Antibody variants against a putative pre-16S rRNA nuclease

The target is a putative pre-16S rRNA nuclease from Chloroflexota: MRILAVDPGAKRIGLALSDPTATIASPLEVLKHSSRPIDAATIAQIATENEAVKIVMGQSLDQDGKPTIEGRRAARLAAAIRMQTELPVEMWDEFGTTKAAVQARIDLGAPRSKRGGHQDELAAALILQSYLDAHSDE

The starting antibody Fv has heavy (H:) and light (L:) chains, each numbered sequentially: VH: EVQLVQSGAEVKKPGASVKVSCKASGYTFTVGRMHWVRQAPGQGLEWIGGIYPGIGKTIYRRKFQGRVTMTADTSTSTVYMELSSLRSEDTAVYYCARPISSGVAYWGQGTLVTVSS VL: DVQVTQSPSSLSASVGDRVTITCRSSQSVYRRILGNRLSWYLHKPGKAPQLLIYEGSNRASGVPDRFSGSGSGTDFTLTISSLQPEDFATYYCMQRLYEPRTFGQGTKVEIK

Structure prediction before any mutation:
Amino acid sequence: MRILAVDPGAKRIGLALSDPTATIASPLEVLKHSSRPIDAATIAQIATENEAVKIVMGQSLDQDGKPTIEGRRAARLAAAIRMQTELPVEMWDEFGTTKAAVQARIDLGAPRSKRGGHQDELAAALILQSYLDAHSDE
Amino acid sequence: EVQLVQSGAEVKKPGASVKVSCKASGYTFTVGRMHWVRQAPGQGLEWIGGIYPGIGKTIYRRKFQGRVTMTADTSTSTVYMELSSLRSEDTAVYYCARPISSGVAYWGQGTLVTVSS
Amino acid sequence: DVQVTQSPSSLSASVGDRVTITCRSSQSVYRRILGNRLSWYLHKPGKAPQLLIYEGSNRASGVPDRFSGSGSGTDFTLTISSLQPEDFATYYCMQRLYEPRTFGQGTKVEIK
Repeated sequence: MRILAVDPGAKRIGLALSDPTATIASPLEVLKHSSRPIDAATIAQIATENEAVKIVMGQSLDQDGKPTIEGRRAARLAAAIRMQTELPVEMWDEFGTTKAAVQARIDLGAPRSKRGGHQDELAAALILQSYLDAHSDE
Repeated sequence: EVQLVQSGAEVKKPGASVKVSCKASGYTFTVGRMHWVRQAPGQGLEWIGGIYPGIGKTIYRRKFQGRVTMTADTSTSTVYMELSSLRSEDTAVYYCARPISSGVAYWGQGTLVTVSS
Repeated sequence: DVQVTQSPSSLSASVGDRVTITCRSSQSVYRRILGNRLSWYLHKPGKAPQLLIYEGSNRASGVPDRFSGSGSGTDFTLTISSLQPEDFATYYCMQRLYEPRTFGQGTKVEIK
């Protein structure tokens, strides 16, 4: 069973997909932001095409546990996706996770000349890998 | 607003085929799965199968394998369910349905198929 | 196929009564990543089925507070806290973890 992860940015949306055993996350693609309804439909379609059984949305919380501006955008996108598909959508806070998840994000960083469009899908892969690791006893 | 509008009632003889349509509007047709469910007189609800219109993938309940074919036409936003080698036990109301994770399920109005000699 | 069995098959009740319907699945329909994959539907003759409860316990949009779902894994319960005239119908649970999706046989709730 595959899991799709979403890293929603203001201009670009990173996507990652797990292997069929939900063990290893890989970068999938980057979407240009259009409108929330169009983005939601596109993400739901990609989940269908890749036979995902769940969508994981990257959450961003501040020190008080409240959503940041980015976290509120993510929550609104998640709500829009739930109106497009029967797949469950779960919010996941990658930055409230282990030191290992933070180090993996650093290790996935590319030289400055390569940081462009690959960072968004790599960030989505980090979100997804932290989710998979936390649920490895499934 | 999402709407699922099905084709009209059908009367068929045993051994014939029937093709029921379900026209979708109000959402992106290629997203997700359309389900088919039937209810025979005096019986409970029975899941027949489903189709993913965006990729053409189908999943059928084993008892219908070989007799049912589901297709989709993206240009008309319409799914079809064809049931062949009809028997009197296939007399039922047939529904298309689209459940979504926001706690909403959309259903067609139902299509009565009557199989009689 | 996963067998889903409802109890009772039918019941008679009066307006205002508390009604409890149970649903048992032959295999657990719970997965930690997915939750409880069980839904409850209401069905009246001549009308399409209506979703009442999804994910075992979540009330669907527009469904009155008198409807509640509980349970996990193999055993689930639908409760109507105070039966109303419009609640006389047949109720189905459906598991959606395994393909094929399977319905319970139905519970007909009749006026006494």

All structures and binding outcomes here are computed predictions, and none has been measured.

The first variant swaps H:Tyr52 to Arg and H:Ser101 to Tyr, and predicted binding is far weaker. In the starting design, H:Tyr52 rests on target Thr48, while H:Ser101, in CDR-H3, hydrogen-bonds to the backbone of target Arg82, Thr85 and Leu87. A ring may not fit so close to that backbone, but the variant cannot be placed reliably and neither swap can be blamed alone.

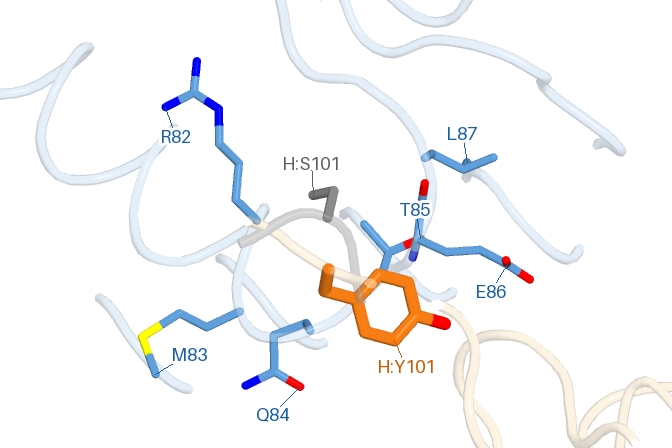
H:Ser101 to Tyr is overlaid on the earlier pose beside target Arg82 through Leu87, with the old side chain gray, the new orange and the target blue. Each close-up shows one of several predicted models, with close polar atoms joined by dashes; some don't hold up in repeat predictions, and the text doesn't count them.

Swapping only H:Ser101 to Gln is expected to hurt greatly. No dependable complex emerges, although glutamine can also form hydrogen bonds. Serine's shortness probably matters, letting both its hydroxyl and its main chain approach the target backbone.

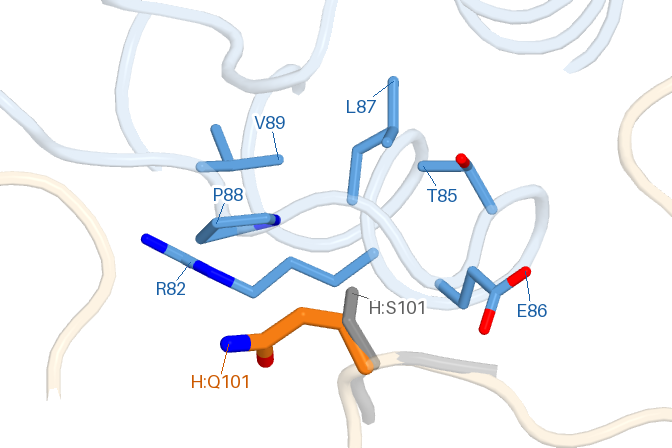
H:Ser101 to Gln is shown with target Arg82 and Thr85 through Val89.

With H:Pro99 to Asn, predicted binding is weaker. Proline only grazes target Glu86, and asparagine likewise skims target Thr85 and Glu86. These marginal contacts do not explain the loss, which may arise within CDR-H3 itself.

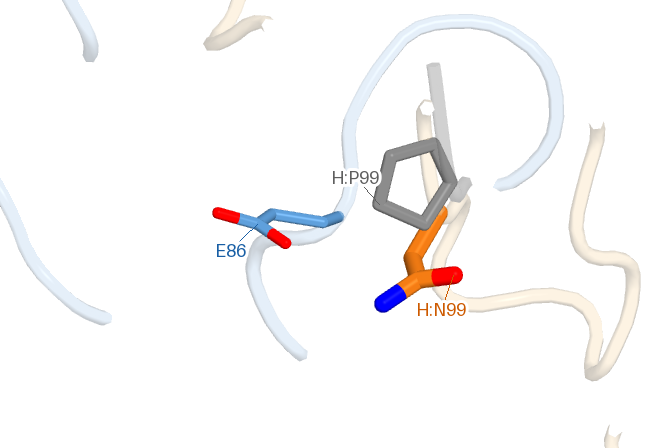
H:Pro99 to Asn appears beside target Glu86.

Pairing H:Ser101 to Gln with L:Arg31 to Lys weakens predicted binding sharply. L:Arg31, in CDR-L1, originally just brushes target Met1, and the variant has no trustworthy placement. Glutamine alone already causes a large loss, so little can be learned about the lysine.

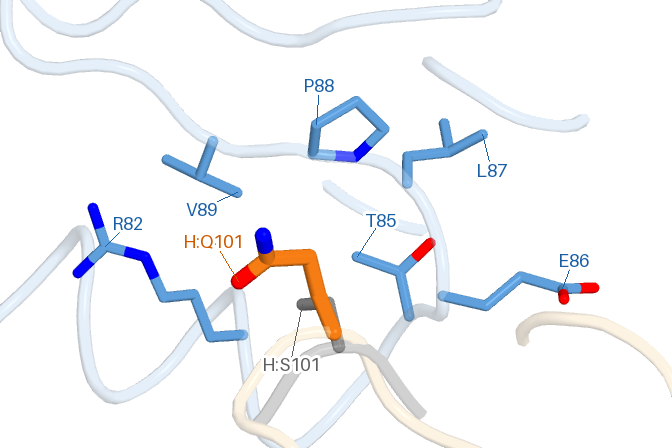
Target Arg82, Thr85, Glu86 and Leu87 surround H:Ser101 to Gln.

The swaps H:Gly32 to Phe and L:Ile33 to Glu are together expected to hurt badly. H:Gly32 scarcely reaches target Thr48, whereas L:Ile33 nestles among target Met1, Ile3, Lys54 and His135. Charge in this partly nonpolar patch could be costly, as could bulk in CDR-H1, but there is no reliable model of the new contacts.

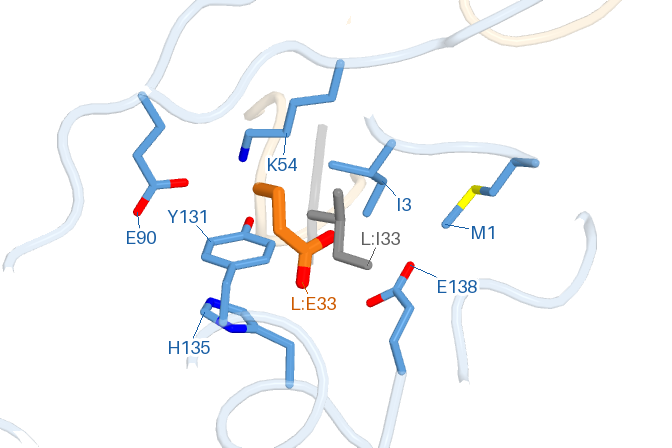
L:Ile33 to Glu is overlaid on the earlier pose near target Met1, Ile3, Lys54 and His135.

Predicted binding is also much weaker with H:Val31 to Thr and H:Ser102 to Leu. The valine lies against target Ala41, Ala44 and Gln84, and the serine shares a main-chain hydrogen bond with target Arg82. The variant's position is uncertain. Threonine's hydroxyl may suit the alanines poorly, or leucine may crowd CDR-H3.

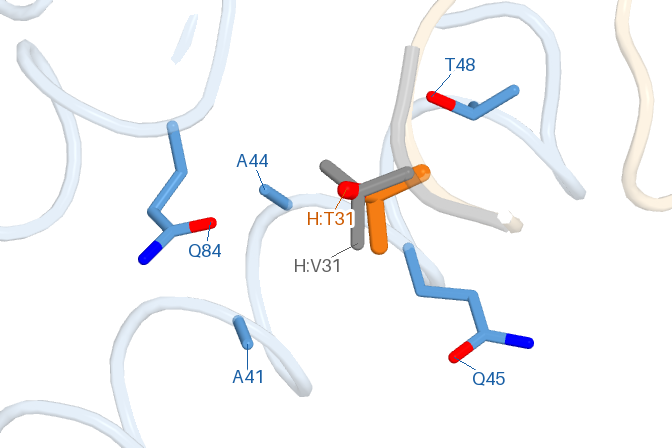
H:Val31 to Thr is overlaid on the earlier pose by target Ala41, Ala44 and Gln84.

Combining L:Leu34 to Ile with L:Arg37 to Met makes predicted binding stronger, and this variant replaces the start as the incumbent, the best design so far. Isoleucine keeps leucine's contact with target Val53, while methionine gives up arginine's faint touch on target Glu86. H:Pro99 and L:Arg96 now press against that glutamate, though H:Arg33 and H:His35 lose their bonds to it. This mixed exchange does not clearly explain the gain.

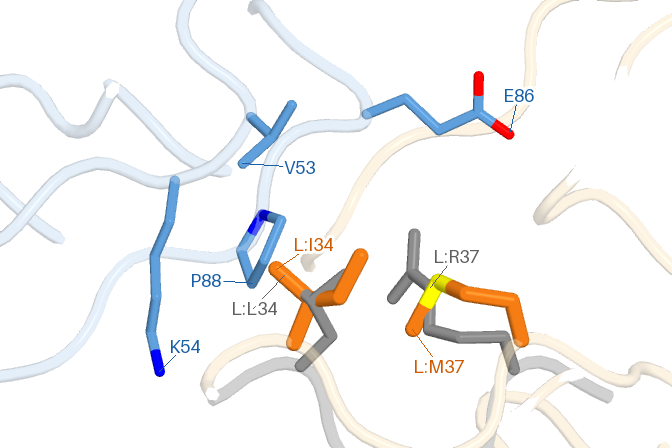
L:Leu34 to Ile and L:Arg37 to Met appear with target Val53, Lys54, Glu86 and Pro88.

On this incumbent, H:Ser101 to Asp with L:Arg32 to Asn gives far weaker predicted binding. L:Arg32 had lain against target Met1 and Glu138 and bonded to the backbone of target Thr21 and His135. No convincing complex remains. Asparagine may lack the reach, and aspartate's charge may be unwelcome near the target's backbone carbonyls.

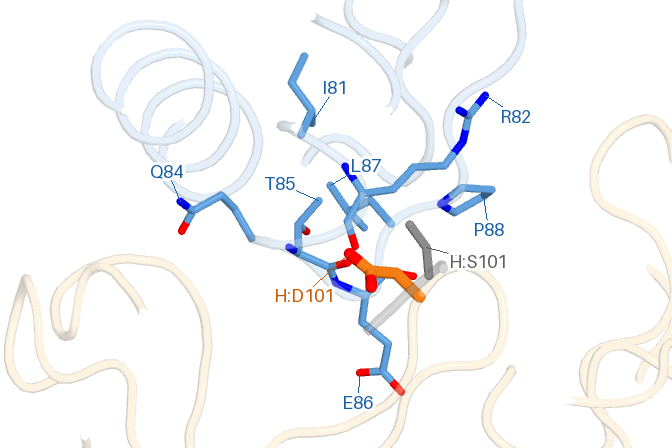
H:Ser101 to Asp is overlaid on the earlier pose among target Arg82, Thr85, Glu86 and Leu87.

A variant carrying H:Arg98 to Asn and H:Ser101 to His is expected to bind much more weakly. Both original residues hydrogen-bond to the target backbone, H:Arg98 at target Gln84. The new contacts cannot be assigned, but the result again fits a need for a small residue at H:101.

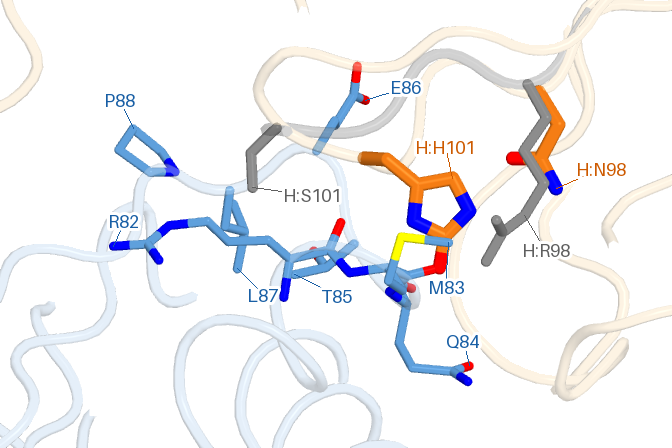
H:Ser101 to His and H:Arg98 to Asn are drawn with target Arg82 through Pro88.

The single swap H:Pro99 to Gly is expected to help, and it joins the incumbent. Proline had leaned on target Glu86, which glycine hardly touches. That glutamate regains its salt bridge with H:Arg33 and its hydrogen bond with H:His35, while H:Arg98 and H:Ser101 each lose a bond to the target backbone. Removing the ring plausibly gives the glutamate room, or the loop freedom, to settle better.

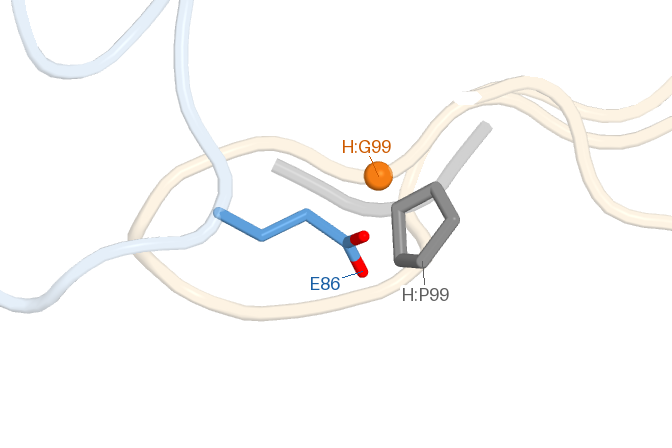
H:Pro99 to Gly is shown next to target Glu86.

Changing L:Tyr30 to Phe and L:Ile33 to Asn weakens predicted binding. Phenylalanine loses tyrosine's glancing contact with target Glu138. Asparagine still touches target Ile3 and keeps a backbone hydrogen bond with target Lys54, but lets go of target Met1, Tyr131, His135 and Glu138. Lost nonpolar packing is a likely cause, though the swaps are not separated.

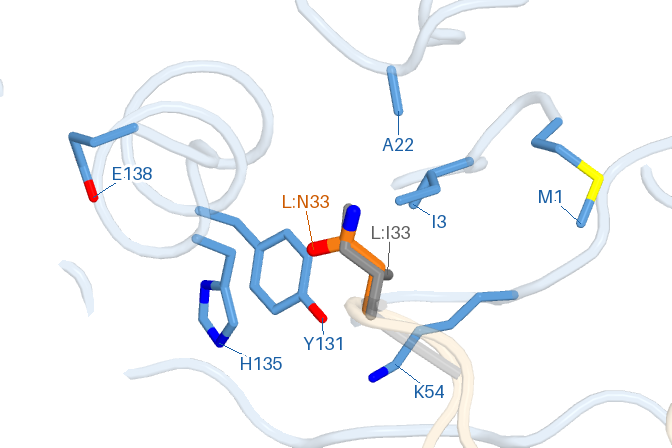
L:Ile33 to Asn appears with target Met1, Ile3, Lys54, Tyr131 and His135.

Together, H:Tyr52 to Lys and L:Arg32 to Leu are expected to hurt severely. Lysine barely reaches target Thr48, where the ring had rested. Leucine cannot reproduce arginine's hydrogen bonds to target Thr21 and His135, and only skims target Met1. The salt bridge from H:Arg33 to target Glu86 also disappears, so the damage may be shared across both chains.

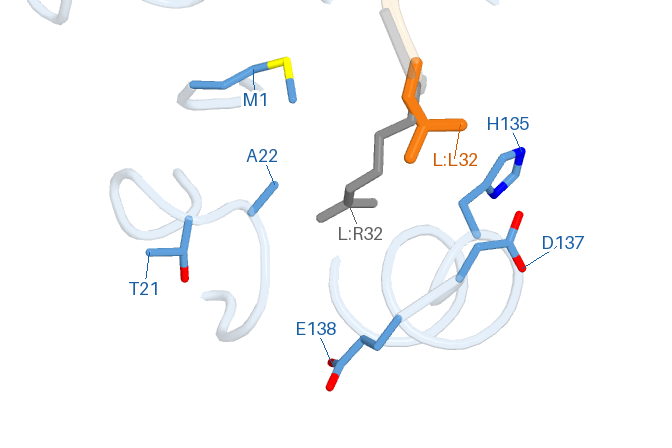
L:Arg32 to Leu is drawn near target Met1, Thr21, His135 and Glu138.

For H:Gly99 to Lys, predicted binding is far weaker. Despite its positive charge, lysine only grazes target Thr85 and Glu86, as glycine does, and the glutamate loses its bonds to H:Arg33 and H:His35. H:Tyr106 also leaves target Met83. Taken with proline and asparagine, this suggests that a side chain here disturbs its neighbours.

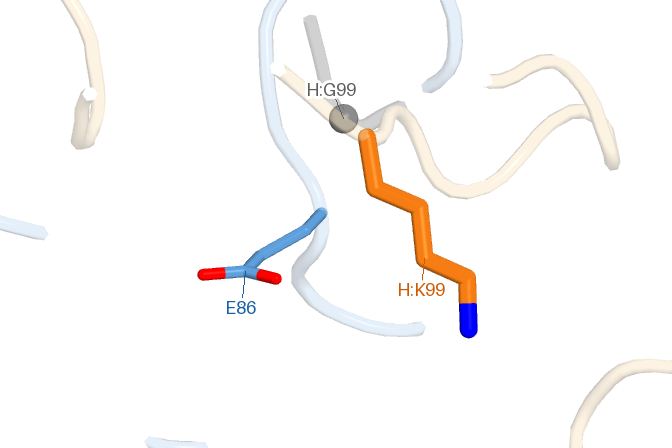
Target Glu86 is shown beside H:Gly99 to Lys.

Reverting L:Ile34 to Leu leaves predicted binding about the same, so the incumbent stays. Both isomers lie against target Val53 and Lys54, and leucine also reaches target Met1. This hints that L:Met37 supplied the earlier paired gain, although H:99 has changed since.

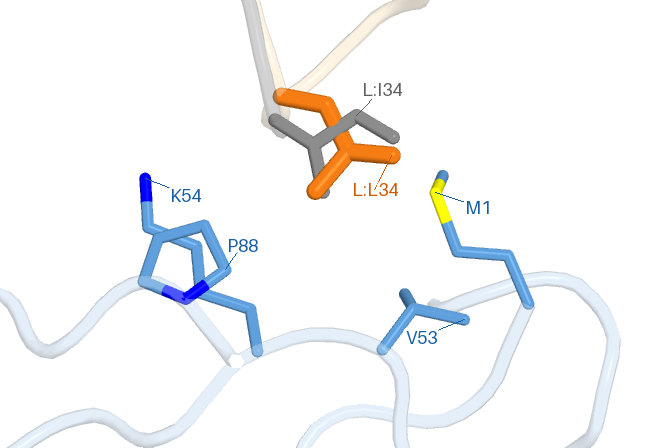
L:Ile34 to Leu appears with target Met1, Val53, Lys54 and Pro88.

Swapping L:Ile33 to Leu makes no appreciable difference to predicted binding and is not kept. Leucine retains target Met1, Ile3 and His135 and the backbone bond with target Lys54, while dropping target Tyr131 and Glu138. Nonpolar character seems to matter more here than exact branching.

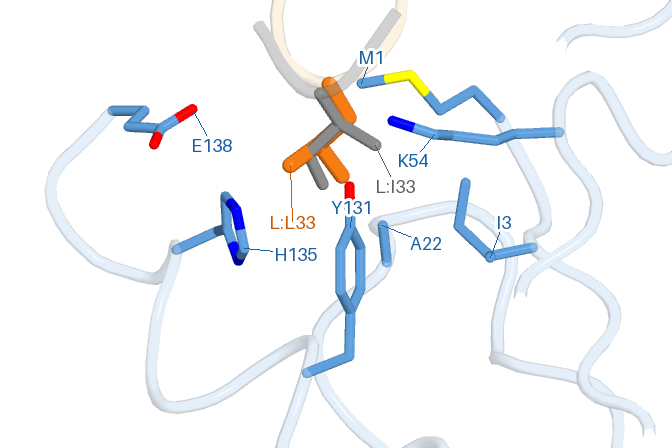
L:Ile33 to Leu is shown among target Met1, Ile3, Lys54, Tyr131 and His135.

The best design carries H:Pro99 to Gly, L:Leu34 to Ile and L:Arg37 to Met, with a confidently modelled interface and far stronger predicted binding than the start: VH: EVQLVQSGAEVKKPGASVKVSCKASGYTFTVGRMHWVRQAPGQGLEWIGGIYPGIGKTIYRRKFQGRVTMTADTSTSTVYMELSSLRSEDTAVYYCARGISSGVAYWGQGTLVTVSS VL: DVQVTQSPSSLSASVGDRVTITCRSSQSVYRRIIGNMLSWYLHKPGKAPQLLIYEGSNRASGVPDRFSGSGSGTDFTLTISSLQPEDFATYYCMQRLYEPRTFGQGTKVEIK

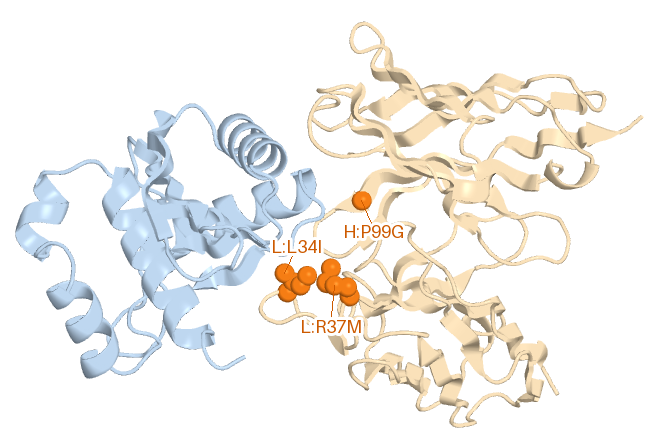
The whole complex shows the target in pale blue and the binder in pale orange, with side chains that differ from the start as orange spheres.

Against this target, the predictions favor serine at H:101, close to the backbone of target Arg82, Thr85 and Leu87. They favor glycine at H:99, with H:Arg33, H:His35 and L:Arg101 offering positive charge or hydrogen bonds to target Glu86. In CDR-L1, isoleucine or leucine suits both L:33, against target Met1, Ile3 and His135, and L:34, against target Val53. Methionine is probably preferable to arginine at L:37.

On the less certain evidence of paired swaps, the predictions also favor a long hydrogen-bond donor at L:32, an aromatic ring at H:52 and a small nonpolar residue at H:31. They argue against larger residues at H:101, asparagine or lysine at H:99 and, more tentatively, polar or charged side chains at L:33.